Engineer: A tryptophan near the C-terminus marks the site on my target, a bacterial glutamine amidotransferase type-2 domain-containing protein. My minibinder has 74 residues.

Target: MHNGQITNYWKMRRRLEQRGFEFTTDNDSELIAVYLADKLAQGTELNEALASSIDDLDGTFSFLVSTKDEIGYAKDRLAAKPMILYQDDELVAVASEEVSLNRLFPGQALNTREPAPGTYATWSRSI

Starting binder: MVYIWDKETQKLRLYKDDEGKGEANLLVEADPDENKITVYEFDYDTNELLDELSSVYELYKKYGIEMIIIPPPQ

Folding the sequences together gives this model.
């Protein structure tokens, strides 16, 4: 039994294995990565794959993903896992607590936000 | 912990915030253009994170996904 927060983990893993994917661990990060890899291989854009992950994965999650062209996040609809976001012209910063961001940027009044449950976004390196 | 994506260089960096000093220690840097992950600091408390990052790196080699970082929920 895996020790993660995705409650349909084994159902999703079995489906991905039947599609030809192999797993080396039992962790949620591998499941999410393989899920997204399957969508990207079918020609799905990352933002669409993130949107579908919120519908297809059951349980609680907040994750970041990076490809050669993009970085993105997704939050489950229950949003039990905190995610605090800061961005400016130079960077995107993500933490589980606002105080962690404040410690990283001392003496600055950061305009942070907490993405709403069931949301996703991407940032592209080109354009 | 704080994850920072640098828009210009596309590097993804993981910092351990030092609550006593108001600064952060760079732990990991992923560079998608060079296909490289650099680990700067290791200790016992981060052992599970490093195992997870190792798994993500193997997935990059197979599927072209550079890194997946799940903010620590604990």
């Amino acid at each position: 039994m895996h020790n993660g927060q995705i409650t349909n983990y084994w159902k999703m893993r079995r489906r991905l294995e039947q599609r030809g994917f192999e797993f080396t661990t039992d962790n949620d990060s591998e499941l999410i990565a393989v899920y997204l890899a399957d969508k990207l291989a079918q020609g799905t854009e990352l933002n669409e794959a993130l949107a579908s992950s919120i519908d297809d994965l059951d349980g609680t999650f907040s994750f970041l993903v990076s490809t050669k062209d993009e970085i993105g996040y997704a939050k489950d609809r229950l949003a039990a896992k905190p995610m605090i976001l800061y961005q400016d012209d130079e960077l995107v910063a993500v933490a589980s607590e606002e105080v962690s961001l404040n410690r990283l940027f001392p003496g600055q009044a950061l305009n942070t936000r907490e993405p709403a449950p069931g949301t996703y976004a991407t940032w592209s390196r080109s354009i | 912990m704080v994850y920072i994506w640098d828009k210009e260089t596309q590097k993804l960096r993981l910092y351990k915030d030092d609550e006593g000093k108001g600064e952060a220690n760079l732990l990991v840097e992923a560079d998608p253009d060079e296909n490289k992950i650099t680990v700067y600091e290791f200790d016992y408390d981060t052992n599970e994170l490093l195992d997870e990052l190792s798994s993500v790196y193997e997935l990059y080699k197979k599927y072209g996904i550079e890194m997946i970082i799940i903010p620590p929920p604990q």

Analyst: All structures and binding effects here are computed predictions, not laboratory measurements. Each binder mutant is compared with the parent, the best design so far.

Engineer: Would ordering Q10E with E66W give me a better binder?

Analyst: No, a worse one is predicted. Binder E10 adds a salt bridge to target R125, but W66 loses the packing against target T67. The new charge pair is apparently not enough.

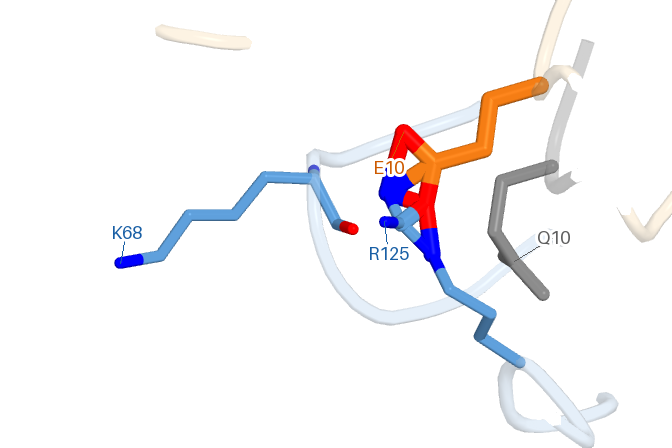
Q10E beside target K68 and R125, with the old side chain gray, the new one orange and target residues blue. Dashes in these pictures mark polar contacts in a single prediction; a bond that most other predictions lack is treated as absent in the text.

Engineer: Would Q10G with A30Y strengthen the grip?

Analyst: Yes, predicted binding strengthens, making this the parent. Binder G10 only grazes target R125, and Y30 brushes target S66. The binder shifts, and its E8 backbone gains a hydrogen bond to target R125. Glycine may let the neighbouring loop settle, though neither mutation is tested alone.

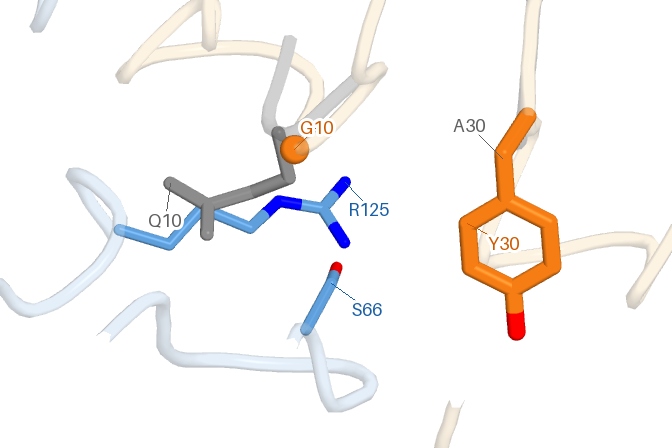
Q10G and A30Y with target S66 and R125.

Engineer: Can the W5P, K7R mutant out-bind the parent?

Analyst: No, it is predicted to fall far short. Binder W5 lies against target E70, I71, V92 and W123 through R125. Proline keeps only I71 and V92 and, lacking an amide hydrogen, loses the backbone bond to V92. Binder R7 also gives up backbone pairing with target E90 and S126.

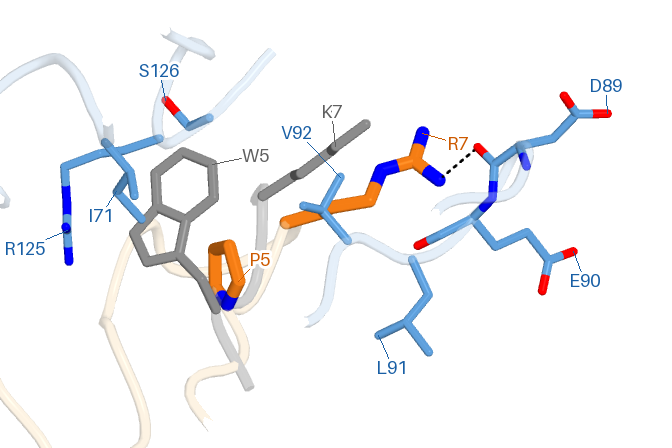
W5P and K7R near target I71, E90 and V92.

Engineer: Suppose W5H and D17R were present. Would the binder be poorer?

Analyst: Yes, far poorer in the model. Histidine keeps the strand pairing but packs against only target I71. Binder position 17 trades a salt bridge with target R103 for one with E97.

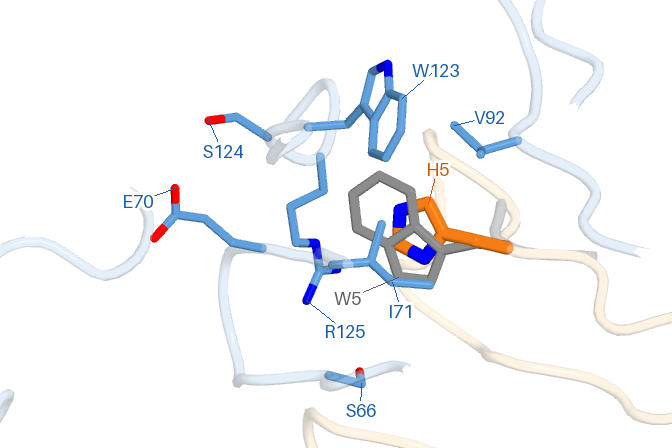
W5H among target I71, V92 and W123.

Engineer: Would T9Q with G10L be a better binder to order?

Analyst: No, it is expected to be much worse. Binder L10 rests against target R125, but position 9 loses its backbone bond to that residue. This turn may need glycine's flexibility more than added packing.

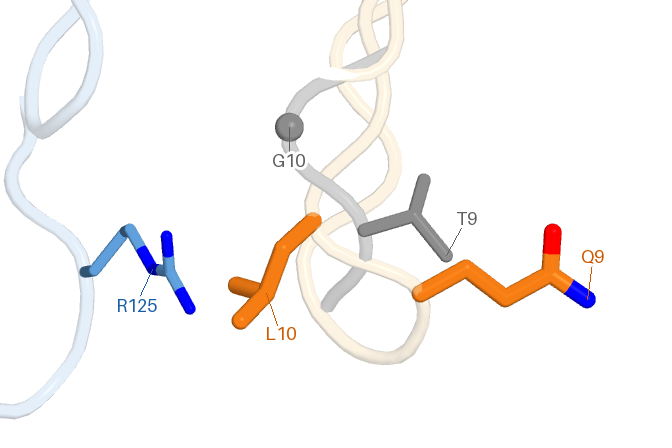
T9Q and G10L beside target R125.

Engineer: Would E52N with K62T tighten the hold?

Analyst: No, predicted binding stays roughly level, so the parent remains. Binder position 52 loses hydrogen bonds to target M1 and S29, and position 62 its salt bridge to target E22. Those polar contacts seem dispensable.

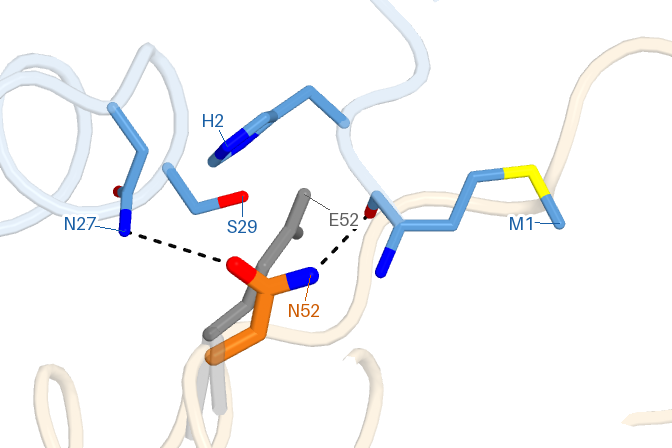
E52N near target M1, N27 and S29.

Engineer: Can I65S with I70A beat the parent?

Analyst: Yes, by a large predicted margin, and it becomes the parent. Binder S65 lets go of target A37. Binder position 70 moves its backbone pairing from target L64 to S66 and now touches L36, while binder M1 pairs with target S96. Smaller side chains may let the last strand slide into a better register, though the credit is shared.

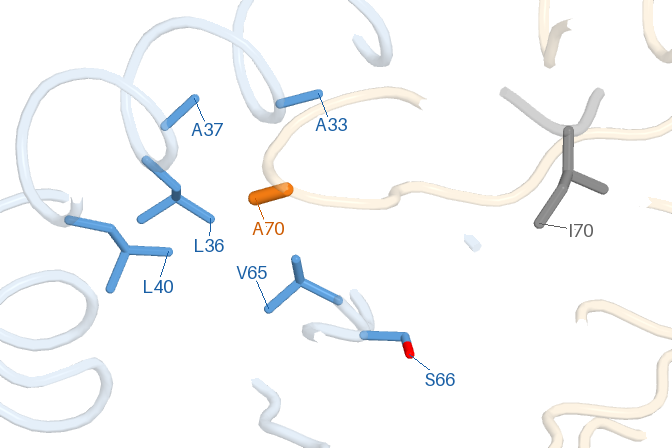
I70A near target L36, V65 and S66, with the old binder laid onto the new pose.

Engineer: Suppose I add W5L and G22Y. Is binding poorer?

Analyst: Yes, far poorer by prediction. Leucine still reaches target W123 but no longer packs against E70, V92 or S124. Binder Y22 replaces a backbone bond to target R103 with contacts to S100, R103 and L104, which do not rescue the pair.

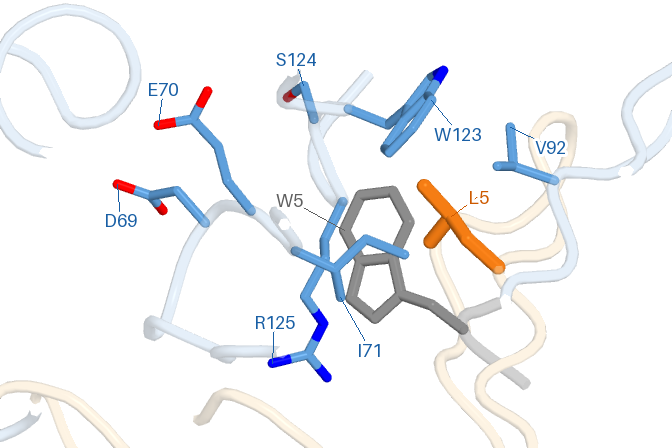
W5L among target I71, V92, W123 and R125.

Engineer: Would ordering Y3F with P32I improve on what I have?

Analyst: No, the prediction is much worse. Without its hydroxyl, binder position 3 loses the hydrogen bond to the target M1 backbone, along with its packing there. Binder I32 adds contact with target T67, and the pose moves.

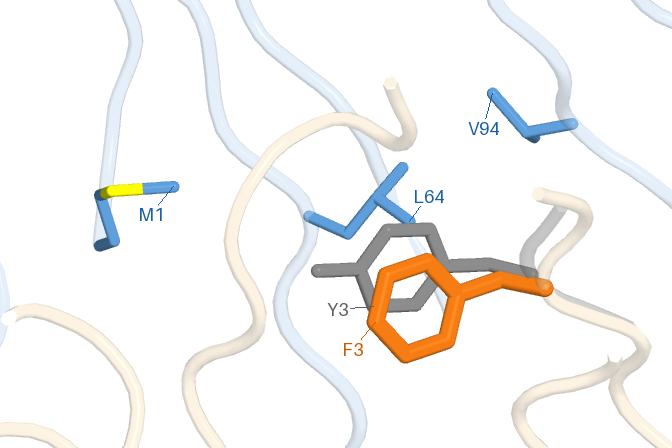
Y3F with target M1, L64 and V94.

Engineer: Would G22D with I69S strengthen binding?

Analyst: No, the modelled grip weakens sharply. Binder S69 picks up target V65, but D22 loses glycine's backbone bond to target R103 as the binder shifts. The loop may need a shape that glycine adopts more easily.

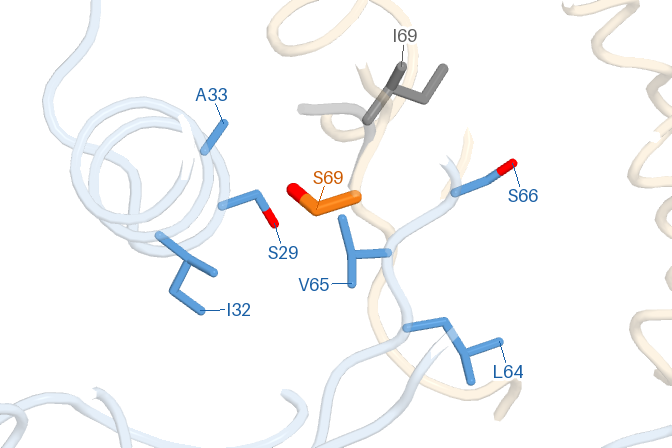
I69S near target A33, V65 and S66.

Engineer: Can the W5Y, I68F mutant outdo the parent?

Analyst: No, it falls short in the model. Tyrosine bonds to the target R125 backbone but misses W123 and S124. Binder I68 nestles among target H2, S29, I32, A33, F63 and V65. Phenylalanine loses all that packing, perhaps because its ring does not fit.

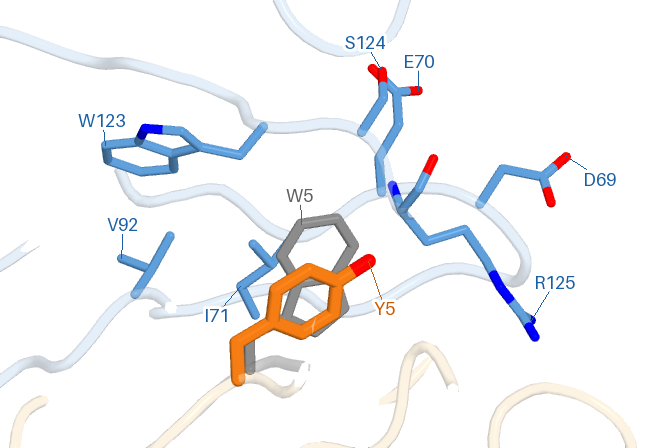
W5Y beside target V92, W123, S124 and R125.

Engineer: Suppose Y15F and D33P were there. Would binding suffer?

Analyst: Yes, it is predicted to. Binder F15 still touches target L104, whereas P33 forfeits salt bridges to target K68 and R125. The missing negative charge is the likelier cause.

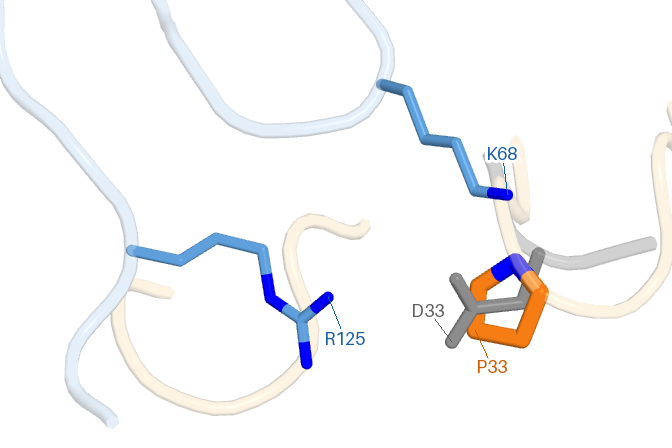
D33P with target K68 and R125.

Engineer: Would I get a better binder by ordering G22D with E66V?

Analyst: No, a far worse one is expected. Binder D22 again loses the bond to target R103. Valine cannot replace binder E66's hydrogen bond to target S29, and only skims target L40 and S66 in a shifted pose.

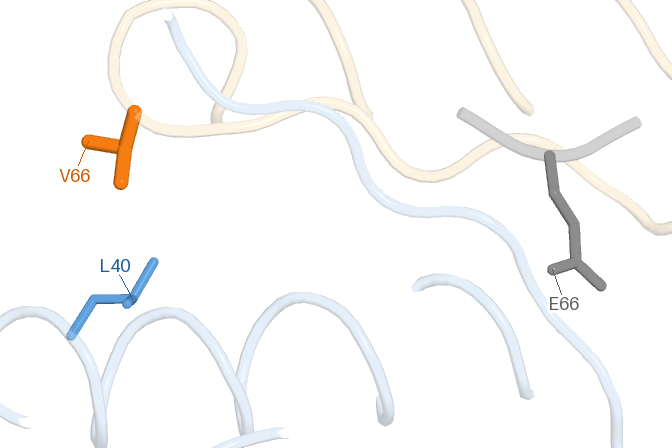
E66V near target L40, with the old binder laid onto the new pose.

Engineer: Would Y3F with E8K firm up the grip?

Analyst: No, computed binding weakens. Binder F3 again lets go of target M1, and K8 loses the backbone bond to target R125. Both Y3F mutants decline, which suggests the hydroxyl matters.

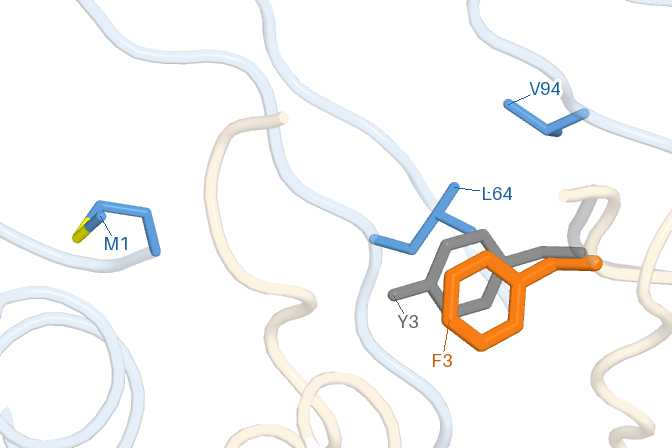
Y3F beside target M1, L64 and V94.

Engineer: Can E66F with I68V out-bind the parent?

Analyst: No, it trails far behind in the prediction. Binder F66 trades the bond to target S29 for broad packing around A33, L36 and L40. Binder V68, however, loses target H2, S29, F63 and the backbone pairing with S66. New hydrophobic contact may not repay a displaced strand.

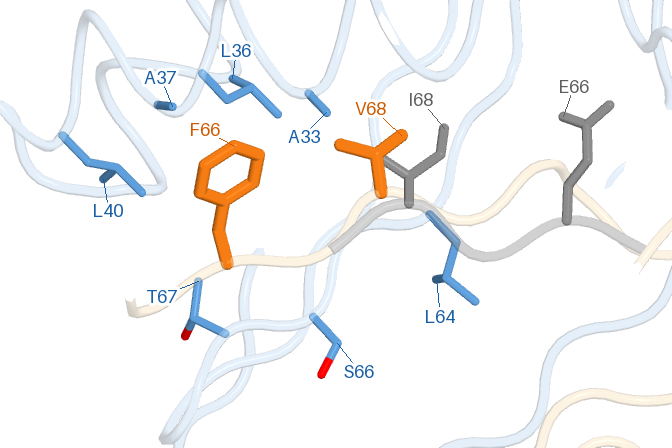
E66F and I68V near target A33, L36, L40 and S66.

Engineer: Suppose the binder carried W5F and K7L. Would it be poorer?

Analyst: Yes, as modelled. Phenylalanine no longer packs against target V92, W123 or S124. Binder L7 keeps its backbone pairing but loses lysine's hydrogen bond to target D88. Either loss could contribute.

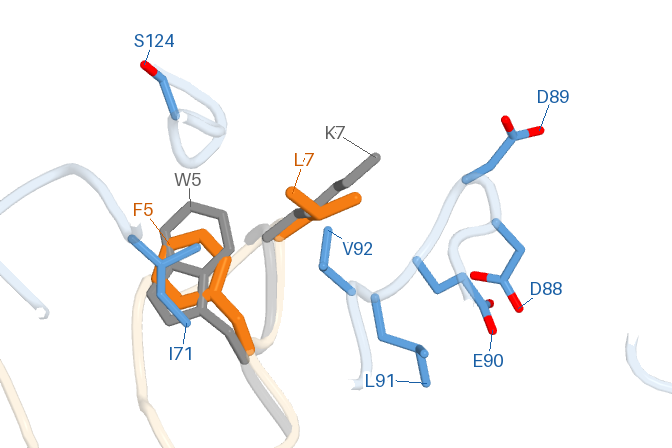
W5F and K7L among target I71, D88, E90 and V92.

Engineer: Would ordering Y3A with F42I get me something better?

Analyst: No, predicted binding is worse. Binder A3 keeps the backbone bond to target V94 but cannot reach M1 or L64, and binder I42 loses target L104. Both aromatic rings plausibly supply useful packing.

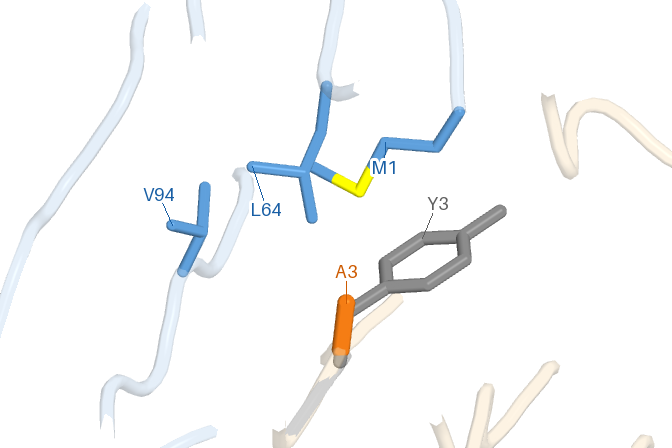
Y3A with target M1, L64 and V94.

Engineer: Would V2L with I4Q strengthen the hold?

Analyst: No, it is expected to weaken. Binder V2 fits among target A95, S100, L101 and L104, while the longer leucine touches only L104. Polar binder Q4 keeps target L91 but loses F105. This patch seems to suit compact, branched hydrophobic side chains.

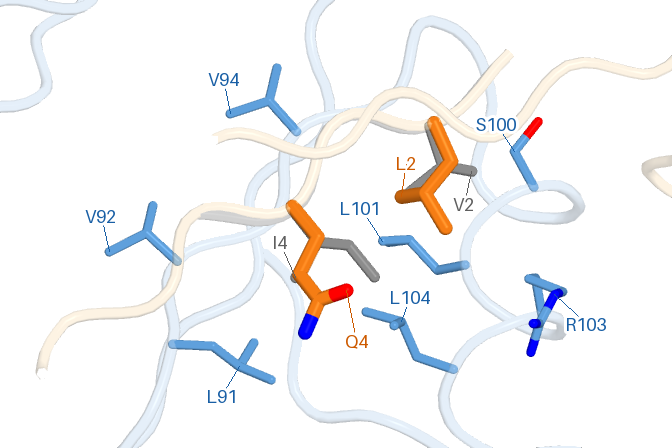
V2L and I4Q near target L91, S100, L101 and L104.

Engineer: Which design is best overall?

Analyst: The one carrying Q10G, A30Y, I65S and I70A. It is predicted to bind far better than the start, with a confidently modelled interface.

Final binder: MVYIWDKETGKLRLYKDDEGKGEANLLVEYDPDENKITVYEFDYDTNELLDELSSVYELYKKYGSEMIIAPPPQ

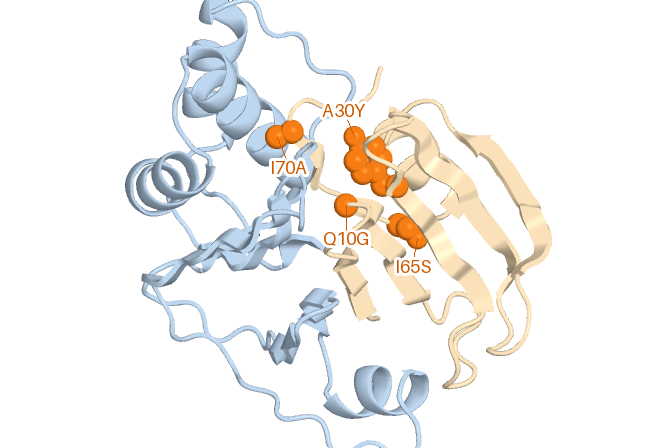
The final complex, with the target pale blue, the binder pale orange and side chains that differ from the start as orange spheres.

Engineer: What does this target want from a binder?

Analyst: The mutations come in pairs, so individual roles are inferred. The predictions favor a first strand paired with target V92 and V94, carrying valine at 2, tyrosine at 3, isoleucine at 4 and tryptophan at 5. Every mutant replacing that tryptophan fares worse. They also favor a last strand paired with target S66, with isoleucine at binder position 68 against the hydrophobic patch and small residues at 65 and 70.

Around those strands, they favor binder glycines at 10 and 22, aspartate at 33 facing target K68 and R125, glutamate at 66, and aromatic packing on target L104. They disfavor shrinking the binder's aromatic anchors, resizing its I68, or trading backbone hydrogen bonds for extra side-chain contact.